A binder for this CMP/dCMP-type deaminase domain-containing protein had to satisfy two kinds of surface at once: a short helix where small nonpolar side chains lie among charged ones, and adjoining loops that present aromatic rings and backbone polar groups. The problem was to cover the nonpolar parts closely without leaving polar atoms stripped of water and unpaired. Every structure and outcome described here was computed, and none was measured.

Target sequence: MNDQGKQFLKLAIEQAKKSVEQGGFPAGAVIVKDGKIVSKAVSIGFIHNDPSGHAETAAIREACKSLKTVNLEDAVMYESIECCVMCFSVAYWAGVSKIVYACKKTPEMVAKHYYEGTTNNLTLNNENNRQIELVFASEFEQESLKVIQDWESQGGFNKK

Starting minibinder, 84 residues: DEIREYLRELRVALEEVRAAAARGEQPDRKTVIEAAYYTVLLLQEARARGVSEFDGAEYGEDGYTVAELRAILRFLFSFLPRAQ

Folding the sequences together gives this model.
Amino acid sequence: MNDQGKQFLKLAIEQAKKSVEQGGFPAGAVIVKDGKIVSKAVSIGFIHNDPSGHAETAAIREACKSLKTVNLEDAVMYESIECCVMCFSVAYWAGVSKIVYACKKTPEMVAKHYYEGTTNNLTLNNENNRQIELVFASEFEQESLKVIQDWESQGGFNKK
Amino acid sequence: DEIREYLRELRVALEEVRAAAARGEQPDRKTVIEAAYYTVLLLQEARARGVSEFDGAEYGEDGYTVAELRAILRFLFSFLPRAQ
Repeated sequence: MNDQGKQFLKLAIEQAKKSVEQGGFPAGAVIVKDGKIVSKAVSIGFIHNDPSGHAETAAIREACKSLKTVNLEDAVMYESIECCVMCFSVAYWAGVSKIVYACKKTPEMVAKHYYEGTTNNLTLNNENNRQIELVFASEFEQESLKVIQDWESQGGFNKK
Repeated sequence: DEIREYLRELRVALEEVRAAAARGEQPDRKTVIEAAYYTVLLLQEARARGVSEFDGAEYGEDGYTVAELRAILRFLFSFLPRAQ
């Protein structure tokens, strides 16, 4: 991953920090097309009472609105934490070409109900008619995980 | 053996969660997550091995089918908020 891609991924992690500051789940996403940021988002489901309002879905919606298209072909999504099934499928329907993620879905995160279950995006991707390139940027995992851990230490979902 | 350990840890944590629920009490969140963790690990192992159950007799522990493990996970998730 080149230096520009690393900067975009760091920006997605900063969106996760911003999400926590606004009382949301620690997730962030950035949509890039032609080397330019088209959108960035935090988790907004709690603000809008929208169970689909995950950072990834919000970023894709904003990118599509901004470009006045449903087609984000050749776009790259940078995300602080691996997609759930919903957001992965939204990326599919939007035509996103590549997803770069800083933090993997783990059994611990599933057990905490941060994800709906034991689904595997690699398996889902292989079964789909079109594949999205999936890139785990392991060098950023600890930075992204720290955002989640800090949020958890402040009470997580139990924060008042 | 990993499966034996997962079955034992699930049994211990799940018994505590069920006991609290039976008393009408909110189960301890850490214990709920611990039970869910071992349930998830067992589900992942069942998929990797292509099996639909873990026979308790084979492991010297309580056994579970995949269907039972999914029901357990659903039960445990009822005590946890969803991600937003």

In the starting model, the binder's second helix lay across target Pro107, Val110 and Ala111 and extended to Thr118. Its third helix met target Val110 and His113, and its C-terminal loop ran toward target Phe25 and Tyr114. Each variant was made from the current lead, the best design up to that point, and compared with it.

The first variant carried Pro81→Asp in the terminal loop, where the proline rested on target Phe157. Predicted binding was about the same, and the mutation was not kept. The aspartate only grazed target His113, binder Leu80 left that histidine, and binder Gln84 reached target His54, so losses and gains may have cancelled.

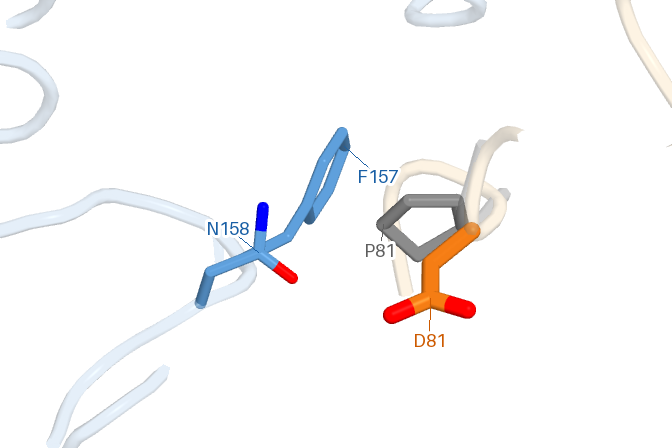
Pro81→Asp near target Phe157 and Asn158, with the old side chain gray, the new one orange and target residues blue. Each close-up shows one of several predicted models, with close polar atoms joined by dashes; the discussion ignores those that don't recur across predictions.

Gln84→His altered the binder's last residue, whose backbone hydrogen-bonded to target Ser43. By the model, this variant was about as likely to bind as the current lead, which stayed. Histidine added contact with target Phe46 and preserved the bond, presumably because a main-chain interaction needs no particular side chain.

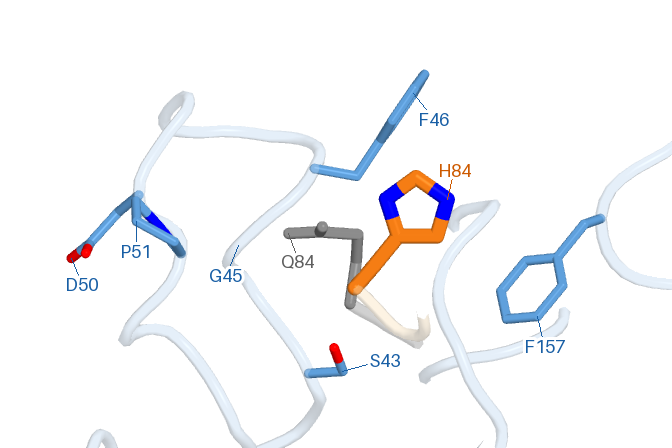
Gln84→His with target Ser43, Gly45, Phe46 and Phe157.

In the second helix, Ile33→Val shortened a side chain lying against target Ala111 and Lys112. The two designs were roughly level by the score, and isoleucine remained. Valine touched both residues, suggesting that the extra carbon contributed little.

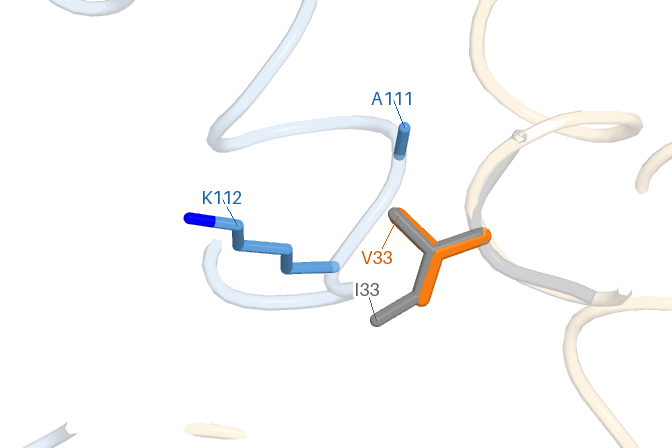
Ile33→Val beside target Ala111 and Lys112.

Two turns along, Leu41→Phe put a ring where leucine had met target Pro107. The mutation was predicted to weaken binding and was dropped. The model could not place this variant reliably, so contacts offered no explanation.

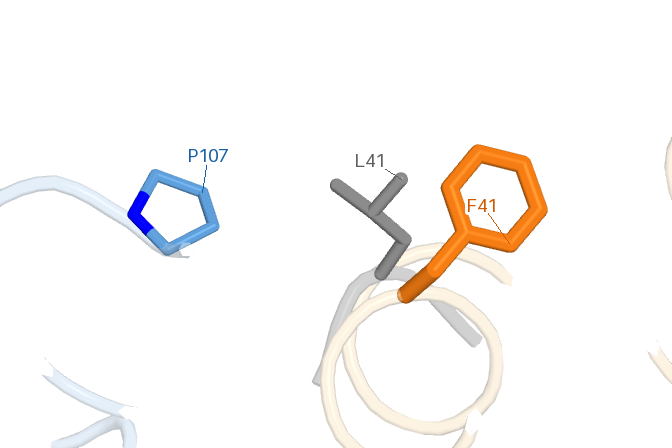
Leu41→Phe beside target Pro107.

Arg47→Tyr, near the end of that helix, replaced a residue hydrogen-bonded to the backbone of target Thr118. Predicted binding hardly moved, and the current lead stood. Tyrosine merely brushed the threonine, which lost binder Val40 and Leu43 but gained Gln44. Binder Ile33 left target Ala111, while binder Gln84 picked up target Phe25 and His54, a rearrangement that may have offset the missing bond.

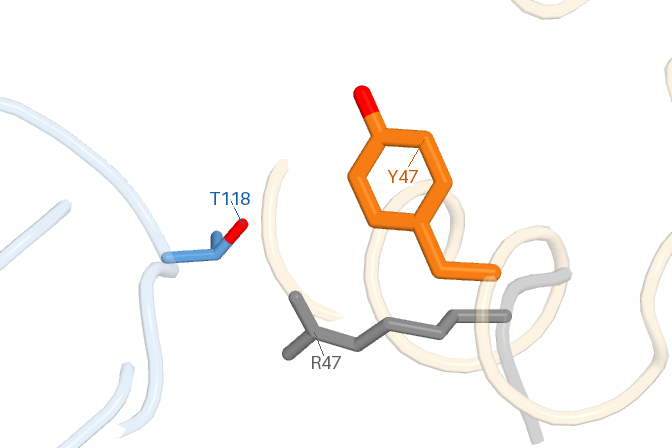
Arg47→Tyr next to target Thr118.

Phe77→Tyr added a hydroxyl to the third-helix ring that sat on target Val110 and His113. The variant was essentially equivalent by the score and was set aside. Tyrosine retained His113 and hydrogen-bonded to the Val110 backbone, but no longer lay against that valine. Binder Gln44 again replaced Val40 and Leu43 at target Thr118, and binder Ile33 lost target Ala111. The new bond perhaps only repaid the lost packing.

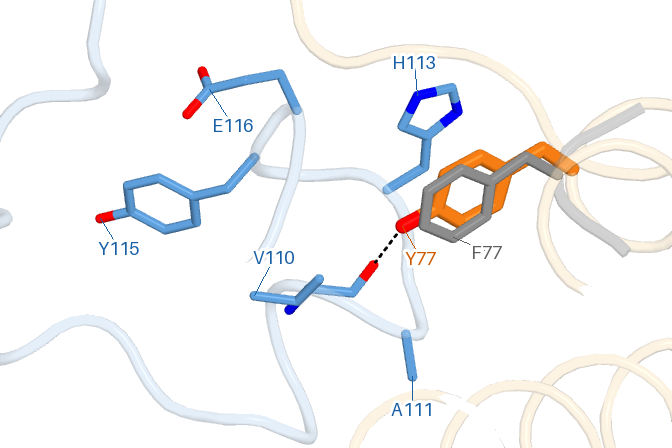
Phe77→Tyr among target Val110, Ala111, His113 and Glu116.

Arg29→Asn changed a second-helix residue in marginal contact with target Asn158. No appreciable effect on binding was predicted, so arginine stayed. Asparagine found no lasting partner, although binder Gln84 gained target Phe25 and His54. Position 29 appeared to be peripheral.

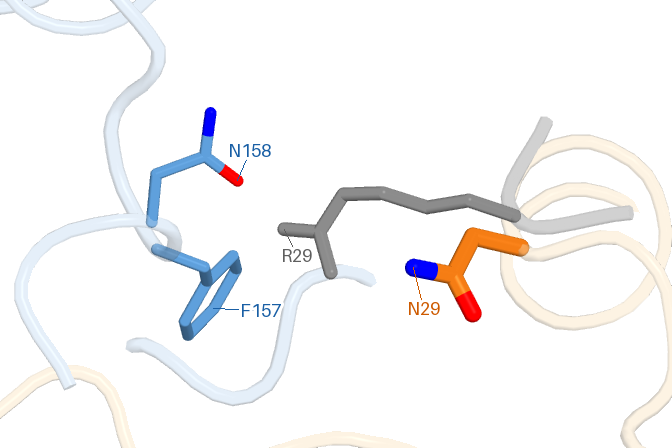
Arg29→Asn with target Phe157 and Asn158.

Tyr37→Asn, midway along the second helix, exchanged a ring covering target Pro107 and Glu108 for a small amide. This variant was less likely to bind, by the model, and was discarded. No dependable bound structure emerged. Aromatic faces pair well with proline rings, so losing that pairing was one possible cause.

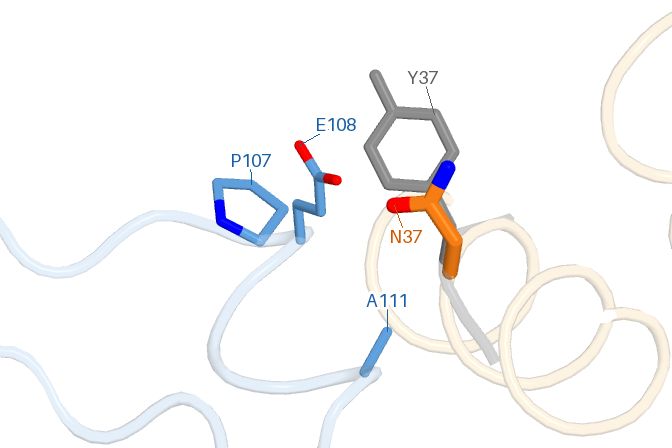
Tyr37→Asn near target Pro107, Glu108 and Ala111.

In the terminal loop, Ala83→Arg replaced a methyl group touching target Phe25 and Tyr114. The mutation was predicted to strengthen binding, and the variant became the current lead. Arginine kept both contacts, reached target His54, formed a salt bridge with target Glu56 and hydrogen-bonded to the Tyr114 backbone. Its long stem and charged tip probably suited a recess lined with both rings and hydrogen-bond acceptors.

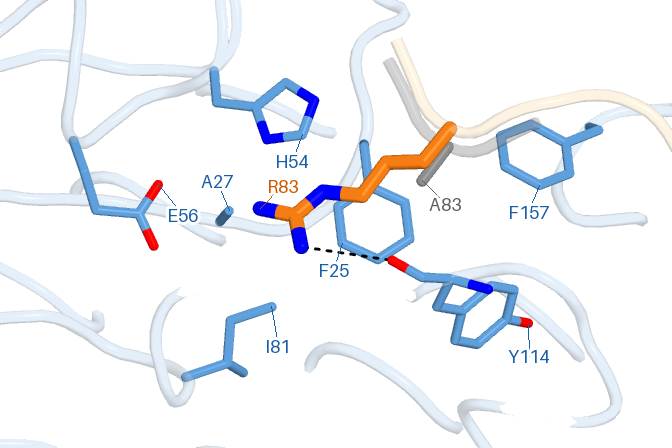
Ala83→Arg among target Phe25, His54, Glu56 and Tyr114.

Phe77→Trp enlarged the ring lying on target Val110 and His113. Superior by the score, Phe77→Trp/Ala83→Arg took over as the current lead. The tryptophan held both contacts, added target Glu116 and hydrogen-bonded to the target backbone at Val110 and Ala111. Binder Leu80 shifted from target His113 to Lys112 and binder Arg82 met His113, while the binder lost its Ile33 contact with target Ala111 and its Arg83 salt bridge. Unlike tyrosine, the indole supplied a donor while still covering the valine, which may explain the difference.

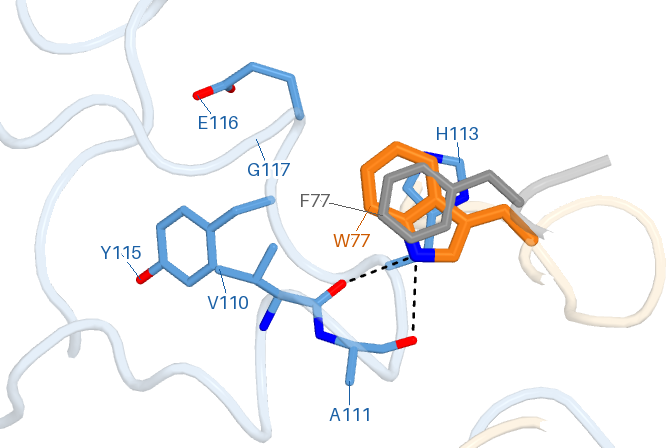
Phe77→Trp among target Val110, Ala111, His113 and Glu116.

Arg83→Ala restored the original residue in this new setting. The arginine had contacted target Phe25, His54, Tyr114 and Phe157, with hydrogen bonds to His54 and the Tyr114 backbone. The revertant was predicted to bind more weakly, so arginine was retained. Alanine lost His54 and both bonds, though its main chain bonded to that of target His113. Arginine's advantage thus seemed not to require the salt bridge, which was already absent.

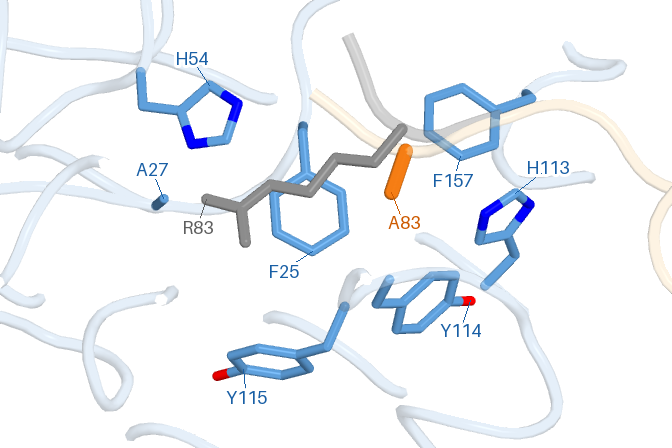
Arg83→Ala with target Phe25, His54, His113, Tyr114 and Phe157.

Arg47→Leu substituted a nonpolar side chain for one that leaned on target Thr118 and hydrogen-bonded to it. The model judged binding about equally likely, and the current lead was unchanged. Leucine made no persistent target contact, which implied that those bonds were worth little, perhaps because water competed for them.

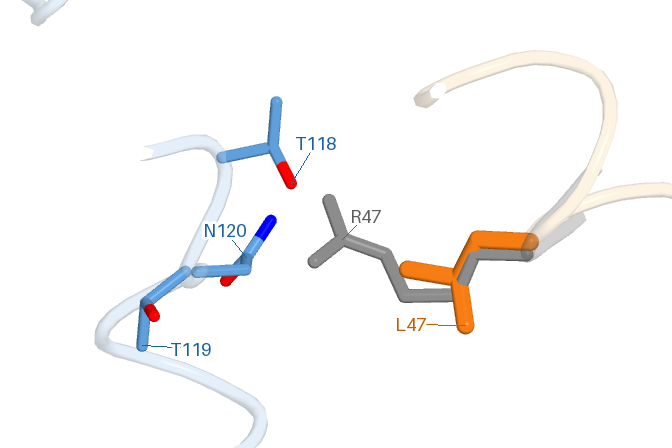
Arg47→Leu near target Thr118, Thr119 and Asn120.

Tyr37→Trp widened the ring over target Pro107 and Glu108. The result was inferior by the score and was not carried forward. Tryptophan touched the same two residues, so the contacts did not explain the decline. Taken with asparagine, it suggested a preference for tyrosine's particular size and shape.

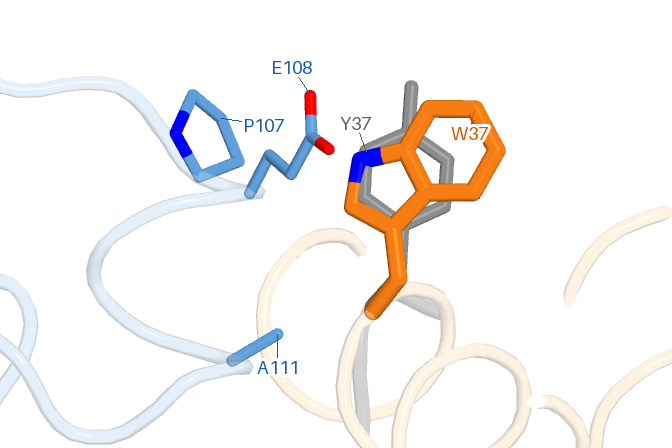
Tyr37→Trp near target Pro107, Glu108 and Ala111.

Gln44→Tyr changed a second-helix residue that by now rested against target Thr118. This variant was predicted to bind more tightly and became the current lead. Tyrosine kept the threonine and also reached target Pro107. Its flat, rigid ring probably spanned the two better than a flexible glutamine could.

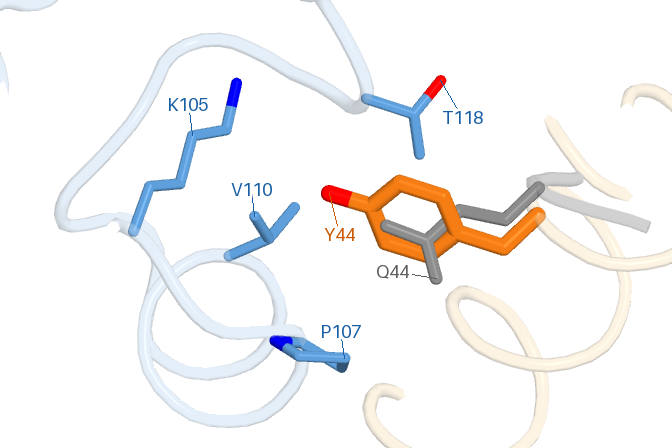
Gln44→Tyr with target Lys105, Pro107, Val110 and Thr118.

Arg47→Asn shortened the residue that still touched target Thr118 and bonded to its backbone. Binding was predicted to stay much the same, and arginine was left in place. Asparagine had no stable contact with the target. Like tyrosine and leucine before it, it pointed to a tolerant position.

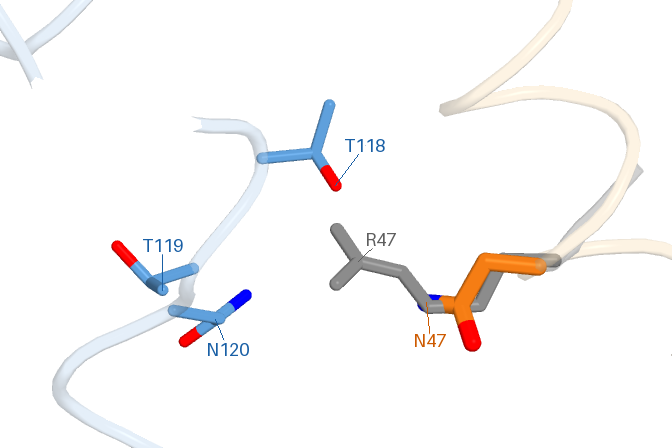
Arg47→Asn near target Thr118, Thr119 and Asn120.

Ala36→Leu enlarged a second-helix residue facing target Ala111. By the model, the variant was far less likely to bind, and it was rejected. Leucine still met Ala111, but binder Trp77 lost target Glu116 and binder Leu80 lost target Lys112. Bulk at this close approach probably wedged the surfaces apart.

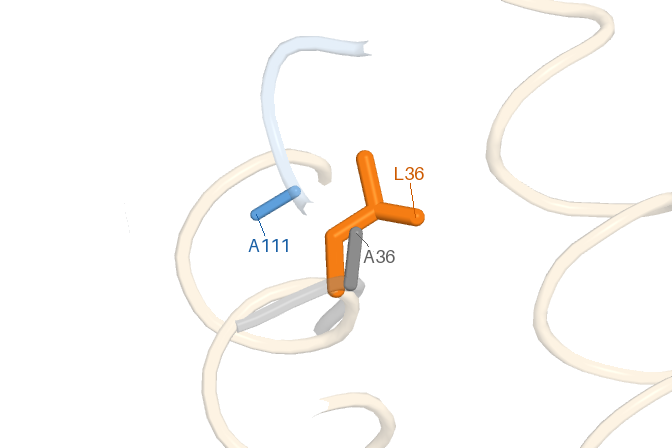
Ala36→Leu opposite target Ala111.

The best design overall was Gln44→Tyr/Phe77→Trp/Ala83→Arg, which was far superior to the start by the score and had a confidently predicted interface.

Final sequence: DEIREYLRELRVALEEVRAAAARGEQPDRKTVIEAAYYTVLLLYEARARGVSEFDGAEYGEDGYTVAELRAILRFLWSFLPRRQ

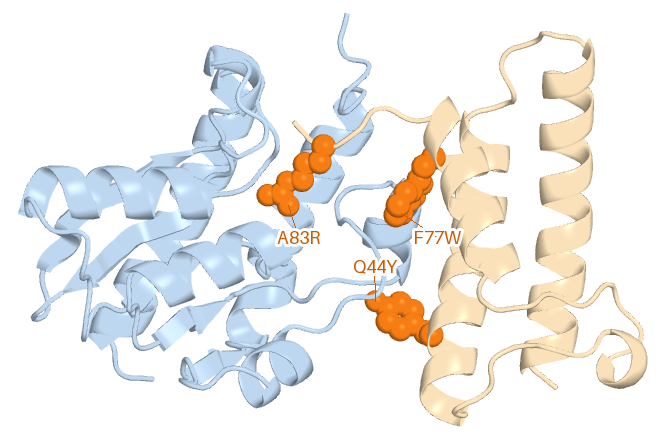
The final complex, with the target pale blue, the binder pale orange and the side chains that differ from the start as orange spheres.

The predictions favored a second helix fitted closely to the target's Pro107–Ala111 stretch, with a small alanine at binder position 36, tyrosines at 37 and 44, and leucine at 41. Binder Val40 shared that face but was never varied. They also favored side chains that combined broad contact with hydrogen bonding to the target backbone: tryptophan at 77, against target Val110 and His113, and arginine at 83, among target Phe25, His54 and Tyr114. Binder positions 29, 33, 47, 81 and 84 tolerated the mutations tried without benefiting. The changes to avoid, by the model, were added bulk at 36 above all, asparagine or tryptophan at 37, phenylalanine at 41 and a return to alanine at 83.